Side-chain swaps in an antibody Fv against an HTH cro/C1-type domain-containing protein

Our target is an HTH cro/C1-type domain-containing protein: MAISYKPLWHLLVEREMNKEDLKGAANITSNIVSRMSKNSYVNLESLEKICLALDCRIEDVIEIHRNEVE

Our first template is this antibody Fv, numbered sequentially along each chain: VH: QVQLQESGPGLVKPSQTLSLTCSFSGFEDPLSRINMGWIRQPSGKGLEWLAYIGANGFTYYNPSLKSRLTISKDTSKNQVSLKITSVTAADTAVYFCARSRQRYFDYWGQGTLVTVSS VL: DIQMTQSTSSLSASVGDRVTITCRASQRIGNHVAWYQQKPGKAVKLLIYYASNLHSGVPSRFSGSGSGTDYTLTISSLQQEDFATYFCQQIKYRPYTFGQGTKLEIK

Predicted starting complex, target first:
């Protein structure tokens, strides 16, 4: 199973925001941003803060990929 | 008794700055917790999204108009403002403010007509 | 910019009719569509958000569907108060563009 924050990075580009802007807007730590950059899990509180700050839904921040079988 | 009310100059001369104010009342949440936007409608035409300001003060704009637009808020007065610089006849429209919810607008003001004419 | 095309600019119908209004996006936008009703002299009203969710206080005769690029607003049994102009809006990418509108008129 793989979580992806690719939707979030695309949304930031669309909003002309960088990751530092996201930290300030959502009041989240550098550790949270680093974990998302590595596609690691973060807590639901951090996801809530991001959604409220960007005025978006959870599906605009994350997606769940099923591993493909070759 | 939830109300959004736009206020504007009615008539503005070309090249001047258009200033609009949206006052709101009766909402359960204060402006510091509300997201707001501006939309306009030229006569007999469709709606055009202009700008957004979040509860956290973050702003973003229609990219084609970004250089001419400024949105701001004054939480002590429960007001959101929009400025449009260097106006032309193309800026003649009814201007609406609206509450934003996950990027859609769930409550709109009645609109205020602004005419740009010599 | 994403274009939202409402292919029908005006549509005539009678009270009691089932009416369908269509909207097409110039690129994929998933469920990121809202529908609005506008009447002269009145505030614009939200009907449907995120393609299919009925806004609080909107009559159940209104429904929305679609995904990807093609979306519909349906009024199952038209009422006198439903004669208005209807707009779709995409809310995926800035600028959050509106369709040109479909005016629903009494036949």

Every structure and outcome here is computed, and none has been measured at the bench.

1. We begin with VL R94K, in CDR-L3. The arginine lies against target Glu14, holding it with a salt bridge and hydrogen bonds. In the prediction, the swap appears to make little difference to binding, so we keep the template. Lysine still packs against Glu14 and hydrogen-bonds to it from its backbone, but its salt bridge goes to target Glu16. With neighbouring glutamates on offer, either long, positive side chain can probably find a partner.

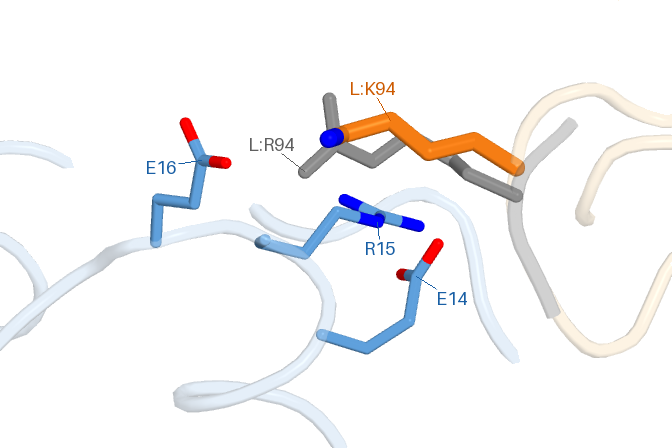
VL R94K beside target Glu14, Arg15 and Glu16, with the old side chain in gray, the new one in orange and the target's residues in blue. Each close-up shows one of several predicted models, with close polar atoms joined by dashes; the description keeps to bonds found in a majority of the models.

2. Now take VH Y60R, in CDR-H2, where the tyrosine rests against target Arg15. The binder bearing this swap is predicted to underperform the template. The model cannot place the mutant reliably, so we have no new contacts to read. A likely cause is repulsion from setting one arginine beside another.

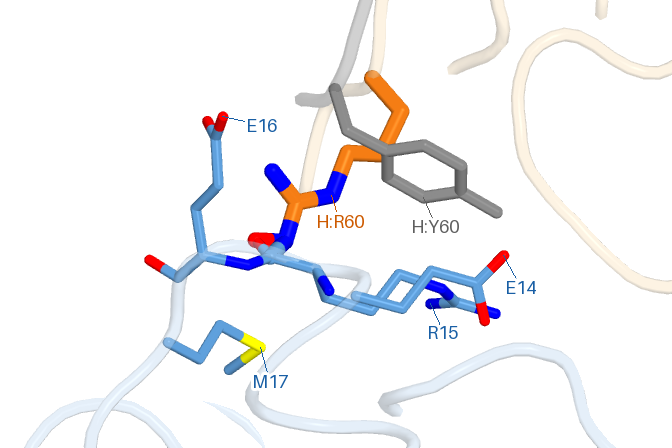
VH Y60R with target Glu14, Arg15, Glu16 and Met17.

3. At the same position, VH Y60F removes the hydroxyl from the ring that meets target Arg15. Here the model expects binding to hold, and the template stays. Phenylalanine sits against both Arg15 and Met17 of the target, which suggests that the hydroxyl is dispensable in this setting.

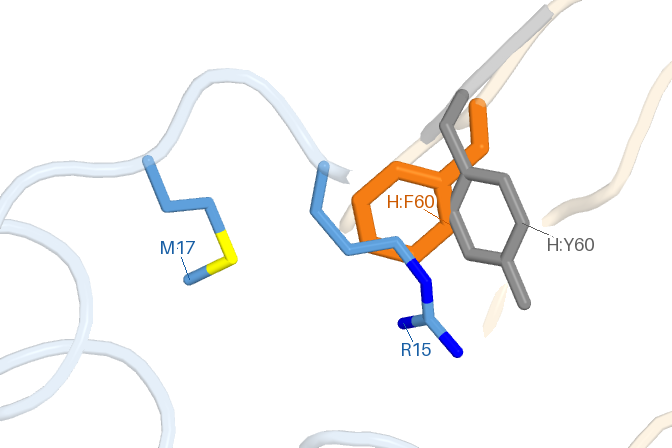
VH Y60F with target Arg15 and Met17.

4. Over in CDR-L2, VL Y50D replaces a tyrosine that leans on target Arg57. The swap appears to impair predicted binding, and no dependable arrangement of the complex emerges. You might expect an acid to suit an arginine, but aspartate is short, and it may give up the ring's broad contact without reaching the charge.

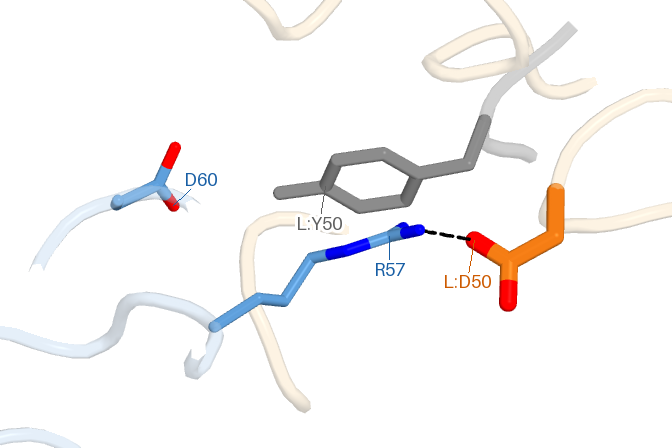
VL Y50D with target Arg57 and Asp60.

5. This mutant pairs VH R103E, in CDR-H3, with VL N31E, in CDR-L1. VH Arg103 forms a salt bridge with target Asp60 while lying near the like charge of target Arg15, and VL Asn31 hydrogen-bonds to target Glu59. The binder bearing both is computed to fall short of the template, and its position on the target is uncertain. Each new glutamate could be repelled by a target acid, but we cannot divide the blame between them.

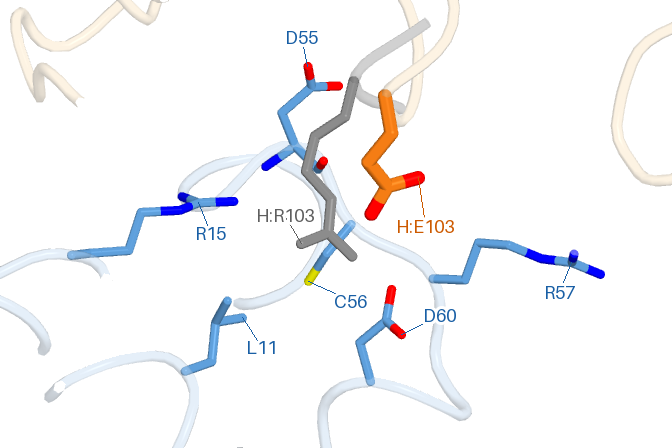
VH R103E with target Leu11, Arg15, Asp55, Cys56, Arg57 and Asp60.

6. VH R101P changes a CDR-H3 arginine that only grazes target Asp55. For this swap, the model expects binding to fall, and it offers no trustworthy structure. So slight a contact hardly explains the loss. Proline restricts the backbone and removes its amide hydrogen, so it may distort a loop in which the neighbours, VH Ser100 and Gln102, both bond to that aspartate.

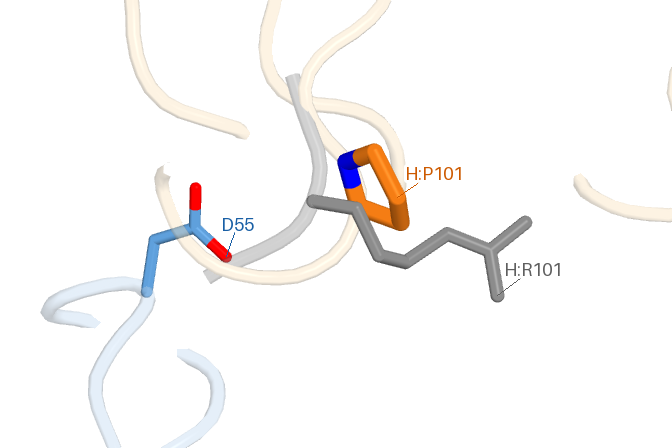
VH R101P laid onto the template's pose, with target Asp55.

7. Next we have VH N35T together with VH G54N. Asn35, in CDR-H1, touches and hydrogen-bonds to target Asp55, while Gly54, in CDR-H2, makes no consistent contact. The pair appears to weaken modelled binding, leaving no well-defined complex. Threonine may fail to reach the aspartate, or asparagine may disturb its loop; this mutant cannot tell us which.

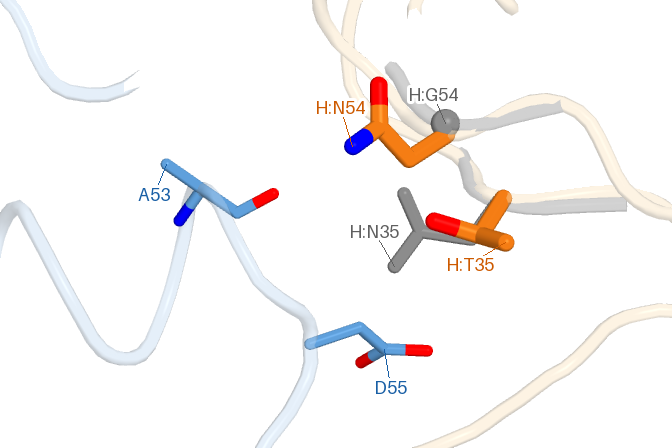
VH N35T and G54N laid onto the template's pose, with target Ala53 and Asp55.

8. Back in CDR-L3, VL Y93H replaces a tyrosine that just brushes target Glu14. The binder bearing it is predicted to perform much like the template, so we still hold the starting sequence. Histidine lies more fully against the glutamate, but that contact seems to add little.

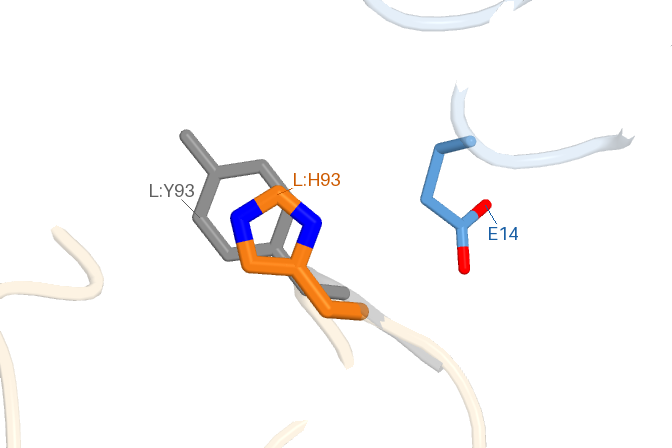
VL Y93H with target Glu14.

9. VH R103Q returns us to the arginine that pairs with target Asp60 and sits close to target Arg15. For this swap, the model expects binding to rise, and the mutant becomes our template. Glutamine hydrogen-bonds to both the backbone and the side chain of target Asp55. The salt bridge is gone, as is the bond from VL Asn31 to target Glu59. Presumably, easing the repulsion and engaging Asp55 outweigh those losses. Notice that a residue can make a salt bridge and still be worth replacing.

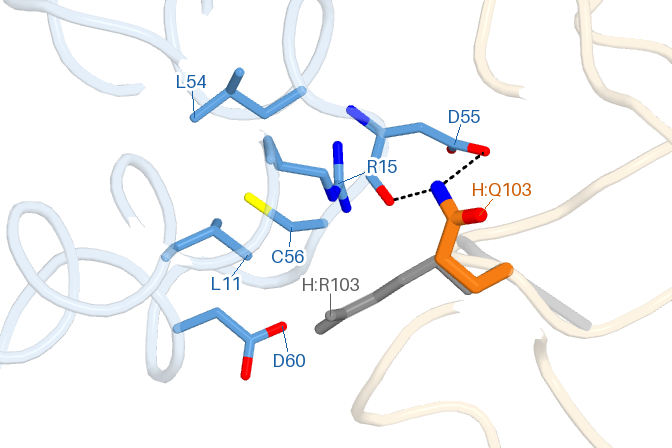
VH R103Q with target Leu11, Arg15, Leu54, Asp55, Cys56 and Asp60.

10. Now we combine VH Q102W with VL K92N. VH Gln102, in CDR-H3, bonds through its backbone to target Asp55 and lies along target Cys56 and Arg57. VL Lys92, in CDR-L3, scarcely reaches target Glu14. Together the swaps appear to impair predicted binding severely, and the mutant finds no convincing placement. Tryptophan may be too bulky this close to the aspartate, though the loss of the lysine could also contribute.

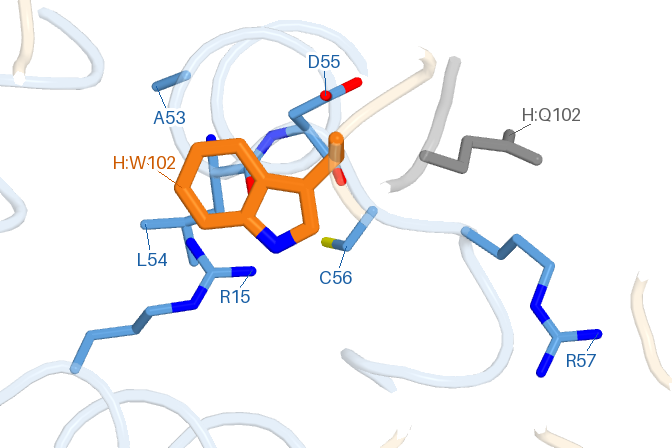
VH Q102W laid onto the template's pose, with target Arg15 and Ala53 through Arg57.

11. VH Y60Q replaces the CDR-H2 tyrosine, which in this template both touches and hydrogen-bonds to target Arg15. The binder bearing it is predicted to outperform the template, so we carry it forward with VH R103Q. Glutamine makes the same kinds of contact, and VH Gln103 actually loses its bond to the side chain of target Asp55, so the contacts do not explain the gain. Perhaps a flexible, neutral amide accommodates the target's arginine more easily than either ring, without bringing a positive charge.

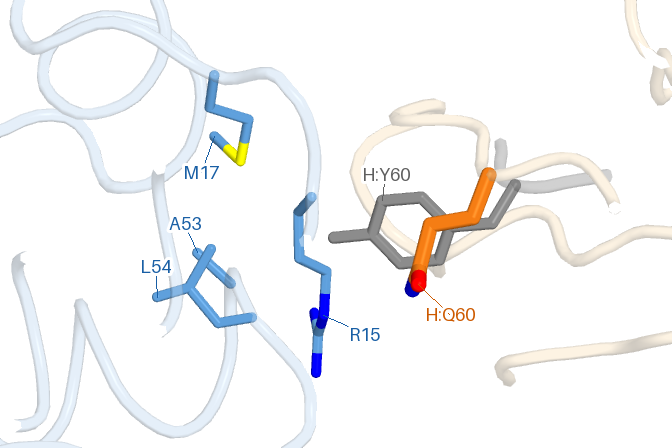
VH Y60Q with target Arg15, Met17, Ala53 and Leu54.

12. VH Q102E puts a charge on the residue that lies along target Cys56 and Arg57 and bonds to target Asp55. The model expects binding to stay about level, and we keep the glutamine. Glutamate retains the backbone bond and the packing against Arg57, adds a salt bridge to it, and loses touch with Cys56. The bridge may only repay that lost contact and the cost of drawing a charge out of water.

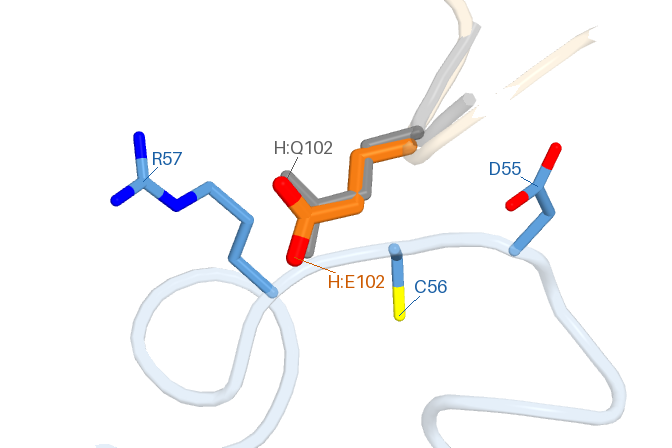
VH Q102E with target Asp55, Cys56 and Arg57.

13. This mutant joins VH F58W with VH R101Y. Phe58, in CDR-H2, rests on target Met17, and Arg101 makes only glancing contact with target Asp55. The pair appears to improve computed binding, and both swaps enter the template. Tryptophan spans target Met17 and Asp21, while tyrosine stays as marginal as the arginine. Elsewhere, VH Gln103 gains bonds to target Asp55 from its backbone and side chain, VL Asn31 gains one to target Arg57, and VH Gln60 loses its bond to target Arg15. The larger ring may cover more surface, and tyrosine may help settle CDR-H3, but neither swap is tested alone.

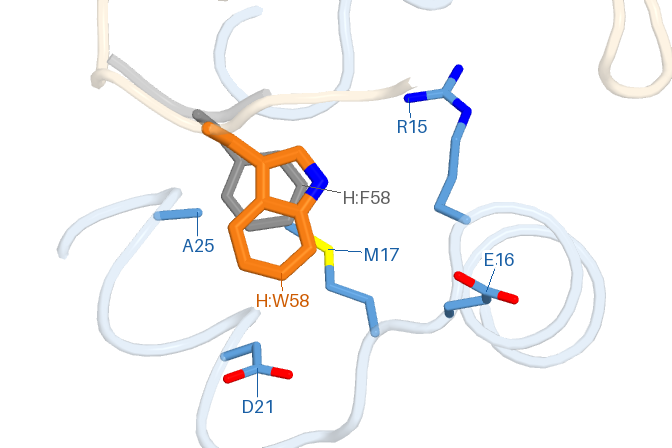
VH F58W with target Arg15, Glu16, Met17, Asp21 and Ala25.

14. We try VH Q102E on this template too, where the glutamine still contacts target Asp55, Cys56 and Arg57. The binder bearing it is predicted to underperform the template. Glutamate makes the same contacts as before, salt bridge included, but now VL Asn31 and His32 lose their hydrogen bonds to target Arg57. It plausibly competes for an arginine that VL already holds, which would explain why a swap that is neutral in one background is costly in another.

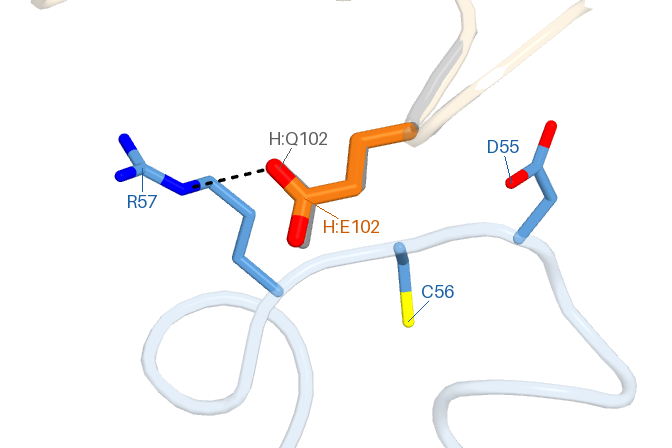
VH Q102E in the updated template, with target Asp55, Cys56 and Arg57.

15. Here is VH G54N by itself, at the CDR-H2 glycine that has no regular partner on the target. The model expects binding to fall sharply. Yet asparagine touches target Ala53 and bonds to its backbone. VH Trp58 also reaches target Ala25, VH Gln103 adds a bond between backbones with target Asp55, and VL Arg94 meets target Arg15. These gains leave the drop unexplained. The loop may need glycine's small size or backbone freedom, which would also fit its paired swap in mutant 7.

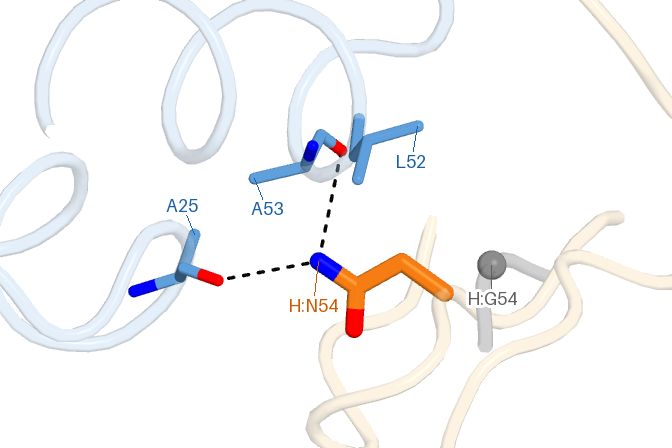
VH G54N with target Ala25, Leu52 and Ala53.

16. Next door, VH A55L enlarges an alanine that makes no lasting contact with the target. The swap appears to leave predicted binding about where it is, and we keep the alanine. Leucine only skims target Leu52, probably burying too little surface to matter.

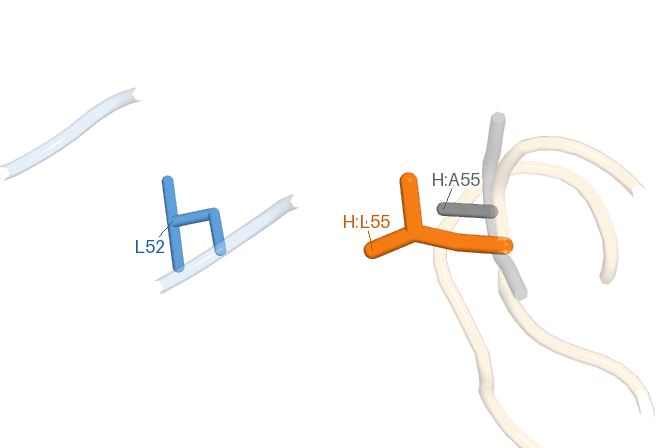
VH A55L with target Leu52.

So our best design carries VH F58W, Y60Q, R101Y and R103Q, with VL unchanged. It is predicted to bind far better than the starting Fv, although confidence in its modelled interface is only moderate.

Here is its sequence: VH: QVQLQESGPGLVKPSQTLSLTCSFSGFEDPLSRINMGWIRQPSGKGLEWLAYIGANGWTQYNPSLKSRLTISKDTSKNQVSLKITSVTAADTAVYFCARSYQQYFDYWGQGTLVTVSS VL: DIQMTQSTSSLSASVGDRVTITCRASQRIGNHVAWYQQKPGKAVKLLIYYASNLHSGVPSRFSGSGSGTDYTLTISSLQQEDFATYFCQQIKYRPYTFGQGTKLEIK

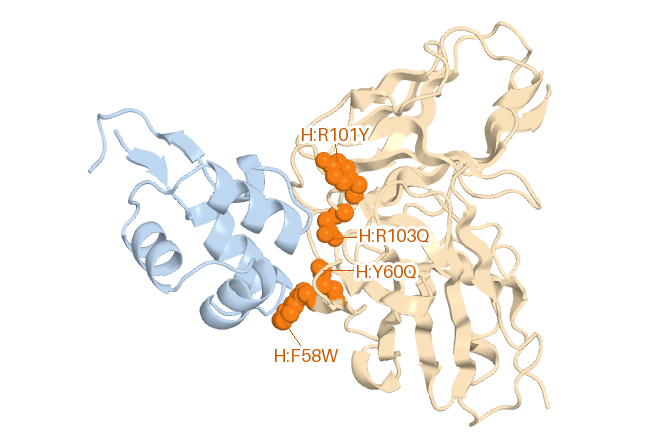
The whole final complex, with the target in pale blue, the binder in pale orange and the side chains that differ from the start as orange spheres.

What, then, does this target want? The predictions favor a neutral, polar cradle for target Asp55, with hydrogen bonds from VH Asn35, Ser100, Gln103 and the backbone of Gln102, and with VH Tyr52 packed alongside. Around target Arg57, they favor the ring of VL Tyr50, an uncharged glutamine at VH 102, and hydrogen bonds from VL Asn31 and His32, the histidine also reaching target Asp60.

Beside target Arg15, they favor neutral side chains, with glutamine the best of those tried at both VH 60 and VH 103. Positive charge fits opposite target Glu14 and Glu16, where VL Arg94 meets both and VH Lys66 meets the latter. A large aromatic at VH 58 covers target Met17, with tryptophan favored in company with VH Tyr101.

The predictions argue against arginine at VH 60, proline at VH 101, asparagine in place of VH Gly54, and an acid at VL 50 or VH 102. Tryptophan at VH 102, threonine at VH 35 and glutamates at VH 103 and VL 31 are suspect too, though we see them only in paired swaps. Throughout, an added contact or salt bridge is no guarantee of better predicted binding, so ask what it displaces.